A helical minibinder against an archaeal peroxiredoxin

The starting design is a small helical protein that lies against its target, an archaeal thioredoxin-dependent peroxiredoxin, mainly along helix 1.

Target: MTLPIGSPAPDFEARDQNNKVVRLSDFRGRHVILYFYPKDNTPGCTVEAVGFQHEMNAFKKHKVVVLGVSTDSVASHCGFAKKHKLSFQLLSDEDKKMSKAYDVLGLLGRVIGLAKRVTYVIDKEGLIEEVFTSVSPAEHAKDLALIFSRRK

Starting binder: MLEEVISLRNELIDLLDIVQAGEMKVTEFVLTAIKNKEKELSKRAEHYEEFGDPDDDGEELEYKKIMVKKVMKEIKTLIAQIIYEYKHQ

Folding the sequences together gives this model.
Amino acid sequence: MTLPIGSPAPDFEARDQNNKVVRLSDFRGRHVILYFYPKDNTPGCTVEAVGFQHEMNAFKKHKVVVLGVSTDSVASHCGFAKKHKLSFQLLSDEDKKMSKAYDVLGLLGRVIGLAKRVTYVIDKEGLIEEVFTSVSPAEHAKDLALIFSRRK
Amino acid sequence: MLEEVISLRNELIDLLDIVQAGEMKVTEFVLTAIKNKEKELSKRAEHYEEFGDPDDDGEELEYKKIMVKKVMKEIKTLIAQIIYEYKHQ
């Protein structure tokens, strides 16, 4: 099960691909797309990340922060981001604290340490606003960009 | 029920993606088993959508529960096999 809509999003402290510390509290006042994915350098995860990169101008226009999360290392994220020219932050959850707190480890993921493909939209006050569990990697970022473009 | 089957099918799809990208190694036997199960679950998911009538009565609903339980058991068996091979490499 995922976290309930309207509940406080769990705080976190994690390092991005440039080894910079990132906390959820850093983004108060902006919407946050926190998308979990299983593993760097796989076709599905690559399509999803490139899709988010393609929509980054739309997200910035609407003051939306995009954060990708997997249990890969900082070094893996660095290579992944460089290879695909990703400008948004990828957070390393090697200790699985974020994945456990956001309840995105499935039956297989609990054993092999891989997060499910789940996206949380966190509002400007840090509350969970939307949760997406059946994500099409190819369409996900575009669908989210449309959602934010239609908000006042 | 059906949401759980979809979630587990999605975990298998993600695992296939990882194995085929060379980011995780499994035996050819296990790889074939994962591929076959993913195909089977995808066909079952399409079948459930054809039967997904919101007016389902008690017998039709009970049949769907039995099928979901069967699919869940098959997936858990495959996961146990994957775990066994992963730990014994």
């Amino acid at each position: 099960m995922t976290l309930p809509i309207g509940s406080p999003a769990p705080d976190f402290e994690a390092r991005d691909q440039n080894n910079k510390v990132v906390r959820l509290s850093d983004f108060r006042g902006r919407h946050v797309i926190l998308y979990f994915y299983p593993k760097d350098n796989t076709p599905g995860c690559t399509v999803e990340a490139v899709g988010f990169q393609h929509e980054m101008n739309a997200f910035k226009k609407h003051k939306v922060v995009v954060l990708g999360v997997s249990t890969d290392s900082v070094a893996s994220h660095c290579g992944f981001a460089k290879k695909h020219k990703l400008s948004f932050q990828l957070l390393s959850d090697e200790d699985k604290k974020m994945s456990k707190a956001y309840d995105v480890l499935g039956l297989l993921g609990r054993v092999i340490g891989l997060a499910k493909r789940v996206t949380y939209v966190i509002d400007k006050e840090g509350l969970i606003e939307e949760v997406f569990t059946s994500v099409s990697p190819a369409e996900h970022a575009k669908d989210l960009a449309l959602i934010f473009s239609r908000r006042k | 029920m059906l949401e759980e089957v979809i979630s587990l099918r999605n975990e298998l799809i993600d695992l296939l993606d990882i194995v085929q990208a060379g980011e995780m190694k499994v035996t050819e036997f296990v790889l074939t088993a994962i591929k076959n199960k993913e195909k089977e679950l995808s066909k079952r998911a399409e079948h459930y959508e054809e039967f997904g009538d919101p007016d389902d009565d008690g017998e039709e609903l009970e049949y769907k529960k039995i099928m979901v339980k069967k699919v869940m058991k098959e997936i858990k068996t495959l996961i146990a096999q994957i775990i066994y091979e992963y730990k014994h490499q």

Binder E11 hydrogen-bonds to the backbone of target L107 and L108, and binder D14 forms a salt bridge with target R117. Binder D17, I18, A21 and E23 meet the target's K39 to G44 stretch, while binder L8, L15, I79 and I83 cover a greasy patch formed by target L107, L108 and V111.

All structures and binding outcomes here are computed, not measured. Each step makes substitutions in the binder and is compared with the working design, the best so far.

Q: What does L15M/I18L/A21R/E23A do, in helix 1 and the following loop?

A: Predicted binding is weaker. The original residues touch target L108, K39 and T42, and the variant has no reliable placement. Arginine may be too large for position 21, but no substitution can be singled out.

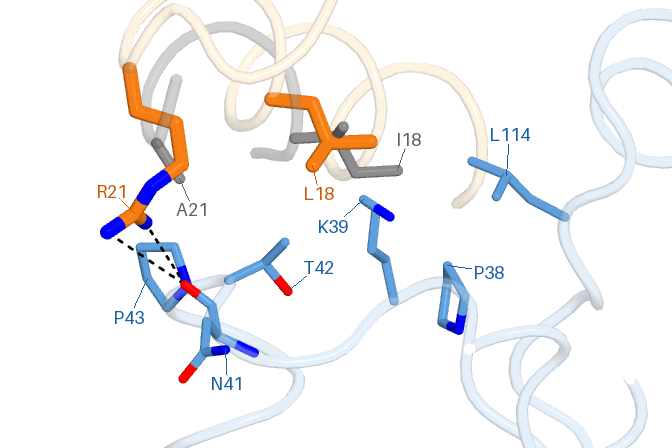
I18L and A21R near target K39, T42 and P43, with old side chains gray, new ones orange and target residues blue. Only one of the repeated predictions is pictured each time, with dashes for its possible hydrogen bonds; the text counts only contacts that most of the models share.

Q: What about L61G, in helix 3?

A: It is predicted to be harmless, though no improvement, and is not kept. Neither residue holds a lasting contact with the target. Binder M24 newly reaches target I112, to no evident benefit.

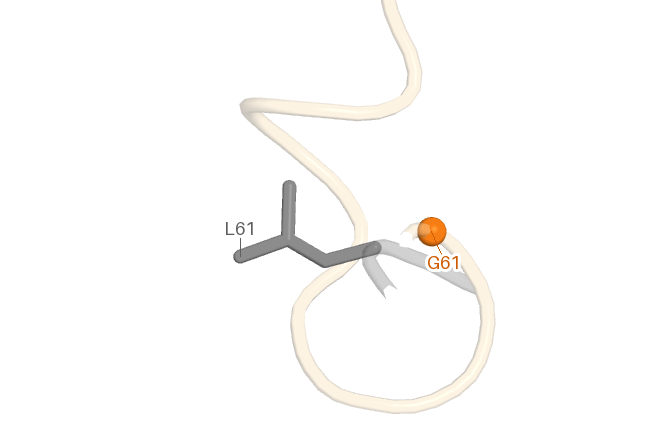
L61G, with the old binder laid onto the new pose and no target residue close enough to draw.

Q: How does N10P fare in helix 1?

A: It brings a predicted loss. Binder N10 only grazes target T133, yet the variant finds no dependable pose. Proline lacks the backbone NH a helix needs, so it probably distorts the main binding helix.

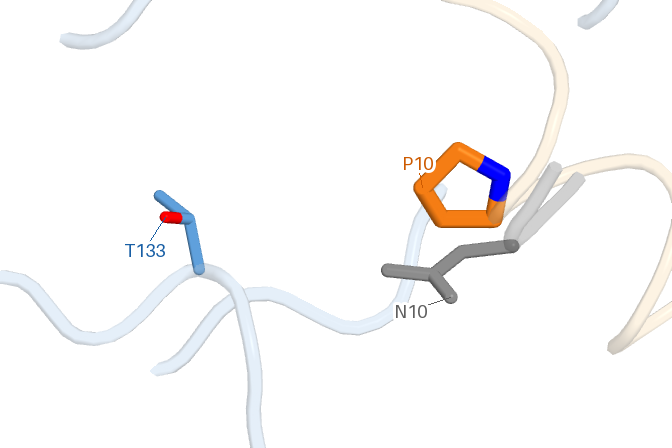
N10P beside target T133.

Q: And I6V/E11K/D17S/I79T, across helices 1 and 3?

A: The set is predicted to be harmful, and its placement is uncertain. Binder E11 and D17 accept hydrogen bonds from the target backbone, at L107/L108 and G44 respectively. Lysine cannot do that and serine may fall short, while threonine at 79 offers less greasy surface. Any of these could matter.

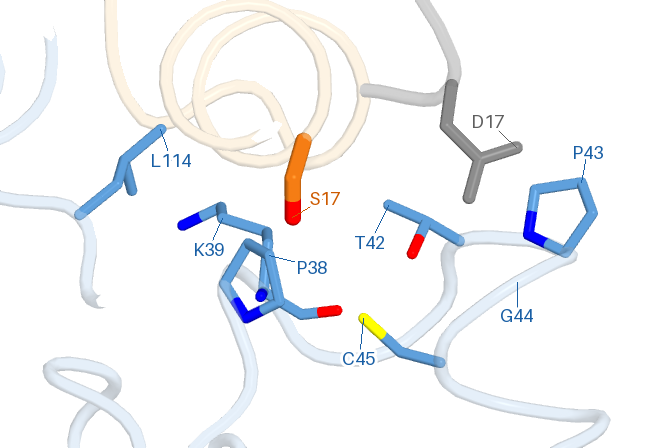
D17S near target T42, P43 and G44, with the variant laid onto the earlier pose.

Q: What comes of L8V/E11D/D17R/E23H?

A: Predicted binding weakens, with no settled pose. Aspartate keeps binder E11's charge but may not reach the target backbone. The set also shortens L8, which rests on target L107, and reverses the charge at 17, so the cause is unresolved.

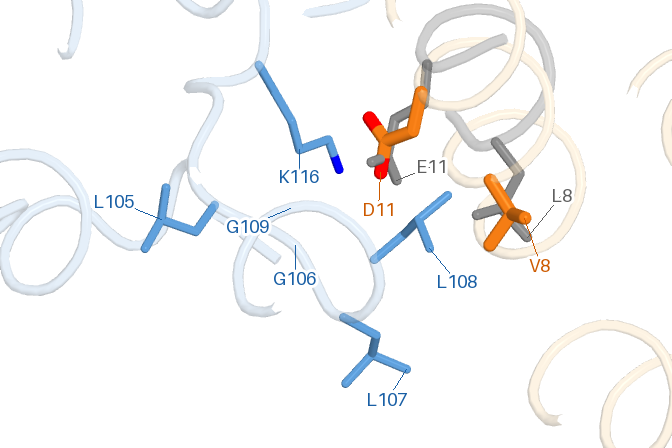
E11D and L8V near target L107, L108 and K116.

Q: How does E11R/D14H/I82V compare?

A: It is a predicted loss and cannot be placed reliably. Binder I82 only brushes target L108. The likelier cause is removing the acids that face target K116 and R117, with arginine bringing like charges together.

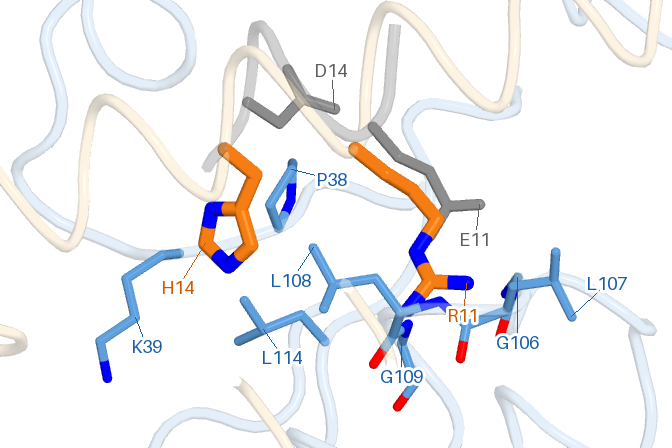
E11R and D14H near target P38, L107 and L108, with the variant laid onto the earlier pose.

Q: What happens with L15S, in helix 1?

A: It is a predicted gain and becomes the working design. Serine only skims target L108, where leucine rested against it. Binder E23, M24 and F29 pick up target T42, I112 and V111 respectively, while D17 and A21 lose T42 and I79 loses L108. The smaller side chain may let the binder settle differently.

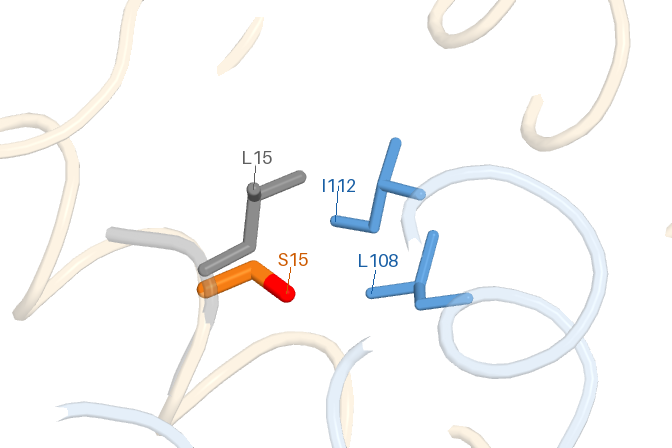
L15S beside target L108 and I112.

Q: What does N10S/D14Q/A21E/I34V do?

A: Predicted binding is much weaker, and no clear pose emerges. Neutral glutamine cannot keep binder D14's salt bridge to target R117. Glutamate may also crowd target P43, where A21 now sits, and valine trims I34's reach toward target L108. Their effects cannot be separated.

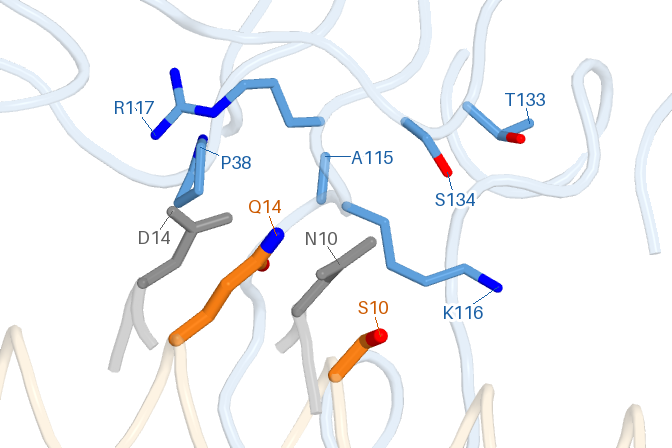
D14Q and N10S near target P38, R117, T133 and S134.

Q: What about V30L, in helix 2?

A: Predicted binding is about unchanged, and it is not kept. Valine lies against target V111 and I112, while leucine makes no consistent contact here, suggesting this contact is dispensable.

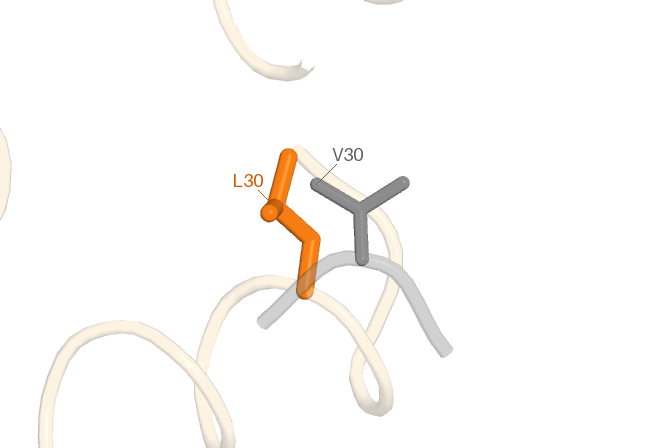
V30L, with the old binder laid onto the new pose and no target residue close enough to draw.

Q: And V30I?

A: It is predicted to be harmless, without a gain, so valine stays. Isoleucine keeps target I112 but not V111, and binder D17 slips off target P43. The position seems tolerant of similar hydrophobic residues.

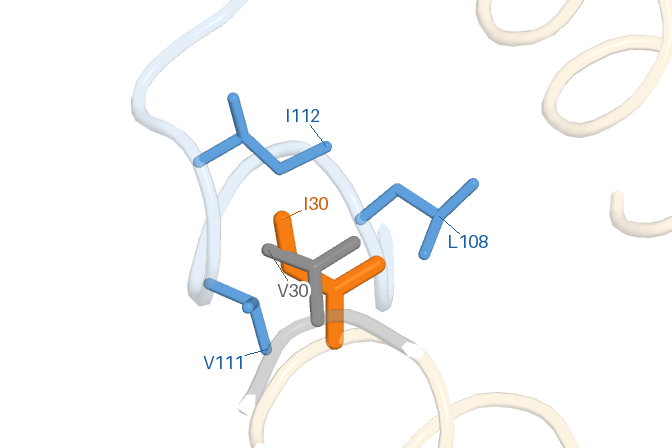
V30I near target L108, V111 and I112.

Q: How does E11W fare?

A: The predicted loss is large, and the pose becomes uncertain. This step isolates binder E11, whose carboxylate bonds to the backbone of target L107 and L108 beside positive K116. Bulky, neutral tryptophan cannot do the same. Together with the earlier sets, this suggests the site needs both glutamate's charge and its reach.

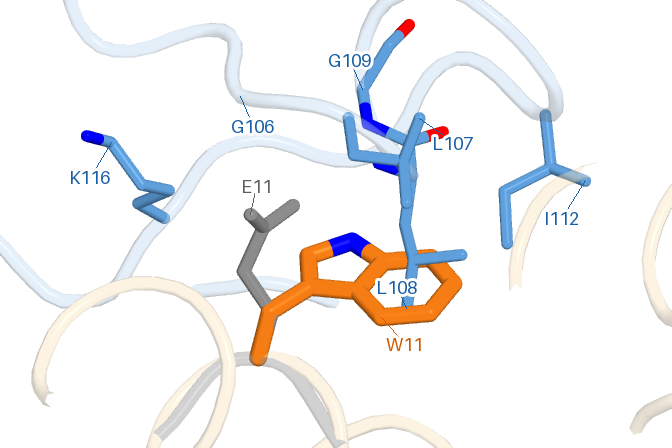
E11W near target L107, L108 and K116, with the variant laid onto the earlier pose.

Q: What comes of L8D/S15F/A33M, in helices 1 and 2?

A: The trio is predicted to be harmful and has no trustworthy pose. All the original residues lightly touch the target's L107, L108 and V111 patch. A charge beside that greasy surface, or added bulk at 15 and 33, could be responsible.

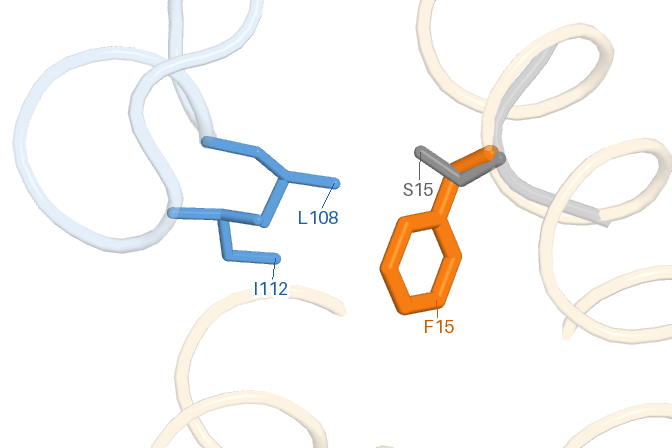
S15F beside target L108 and I112.

Q: And S7D/L12V/A21L, all in helix 1?

A: Predicted binding is weaker, with placement unresolved. Binder S7 hydrogen-bonds to target K116, L12 grazes target L108, and A21 nestles against target P43. Aspartate ought to suit a lysine, so crowding at 21 or altered packing at 12 may be the better explanation.

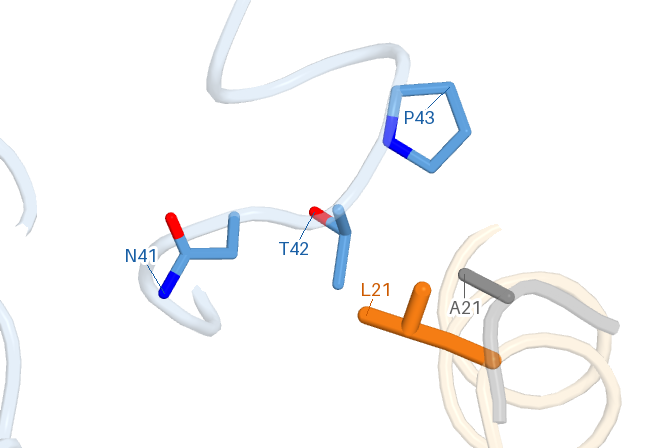
A21L near target N41, T42 and P43.

Q: What does V5I/E23K/V30L/E85A do?

A: The set is predicted to be helpful and is carried forward whole. Binder K23 keeps target K39 and T42 and adds N41, while binder I18 gains target P38. L30 now touches target V111 and I112, as valine did, and positions 5 and 85 stay off the interface. Since V30L alone was neutral, the loop lysine is a plausible contributor, but it is not isolated.

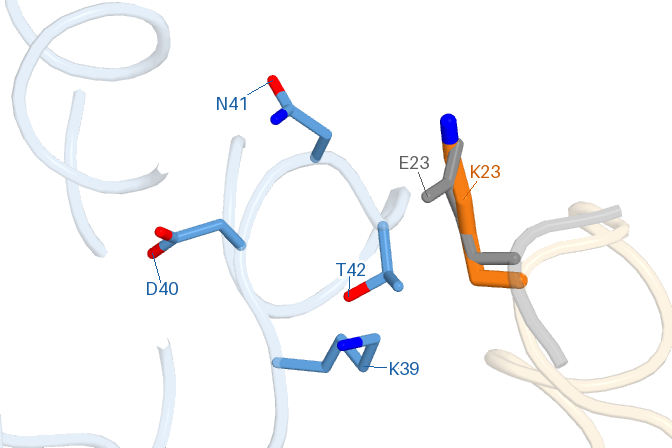
E23K near target K39, D40, N41 and T42.

Q: What happens with S15L/D57E/I79Y?

A: This is a large predicted gain, and it becomes the working design. Restored L15 sits against target L108, and binder L8 firms up on target L107, though I18 loses target P38. Positions 57 and 79 have no stable target contact before or after. Since removing L15 helped earlier, its value may depend on the surrounding substitutions, and the contacts do not fully explain the gain.

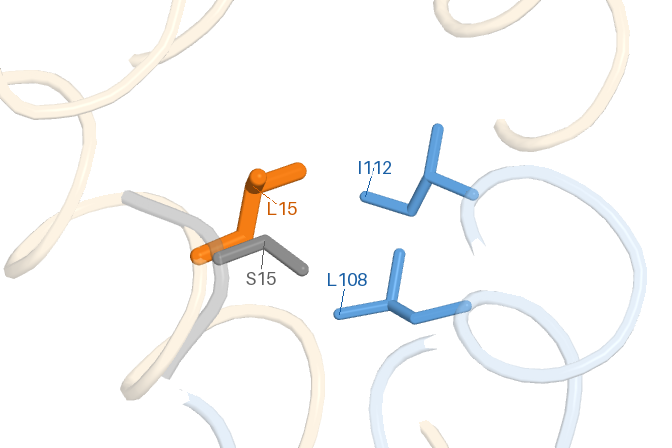
S15L beside target L108 and I112.

Q: How does S7Y/N10L/E11T/A21F compare?

A: Predicted binding is far weaker, with no credible pose. The set replaces the binder's hydrogen-bonding partners for target K116 (S7), T133 and S134 (N10), and the L107/L108 backbone (E11). It also puts a large ring where alanine meets target P43. Losing E11 might suffice, but the changes come together.

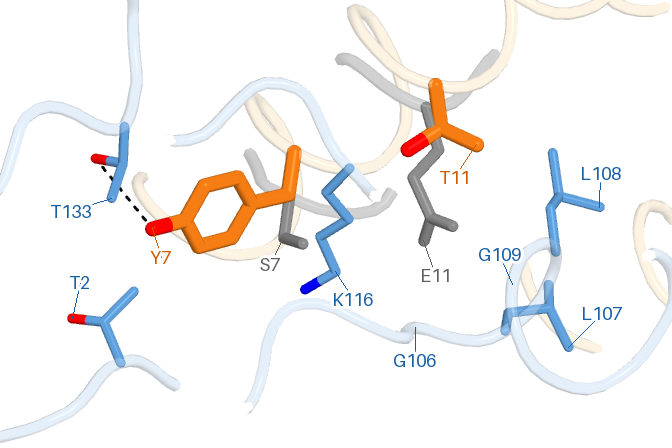
E11T and S7Y near target L107, L108, K116 and T133.

Q: What about F29V, in helix 2?

A: It is predicted to be harmless but brings no gain, so phenylalanine stays. The ring leans on target V111, which valine hardly reaches, suggesting this contact contributes little.

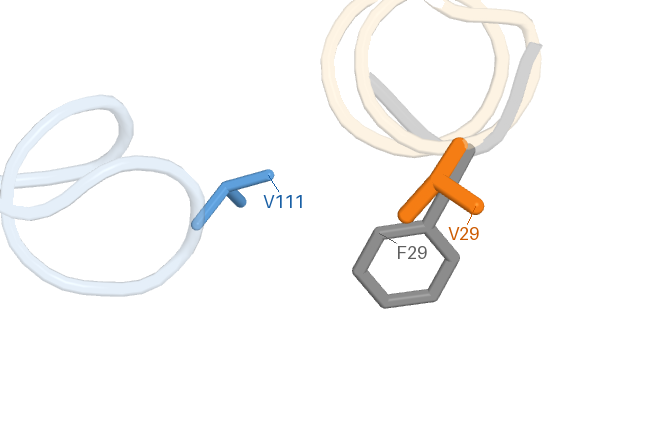
F29V beside target V111.

The best design carries V5I/E23K/V30L/D57E/I79Y/E85A, with position 15 back at leucine. Its modelled interface is confident, and its predicted binding is much stronger than the start's.

Final binder: MLEEIISLRNELIDLLDIVQAGKMKVTEFLLTAIKNKEKELSKRAEHYEEFGDPDDEGEELEYKKIMVKKVMKEIKTLYAQIIYAYKHQ

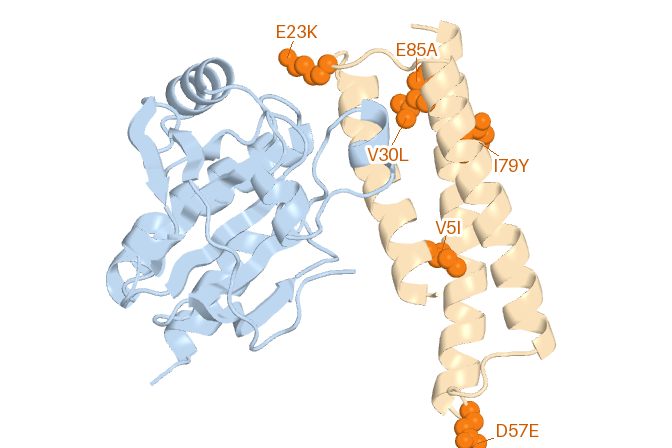
The final complex, with the target pale blue, the binder pale orange and side chains that differ from the start as orange spheres.

The predictions favor an intact helix 1 with glutamate at binder position 11, bonded to the backbone of target L107 and L108. They also favor keeping binder D14 against target R117, D17 at the target's G44 backbone and a small residue at 21 against target P43, though these were only changed in combination. Polar binder S7 and N10 supply hydrogen bonds to target K116, T133 and S134.

Around that core, the favored design covers target L107, L108, V111 and I112 with hydrophobic binder L8, L15, M24, F29, L30 and I34, and sets I18 and K23 against the target's K39 to T42 loop. Positions 29 and 30 tolerate the hydrophobic swaps tried, and the preference at 15 appears to depend on context. The clearest things to avoid are proline at 10 and replacing E11, followed more tentatively by removing the acids at 14 and 17 or adding bulk at 21.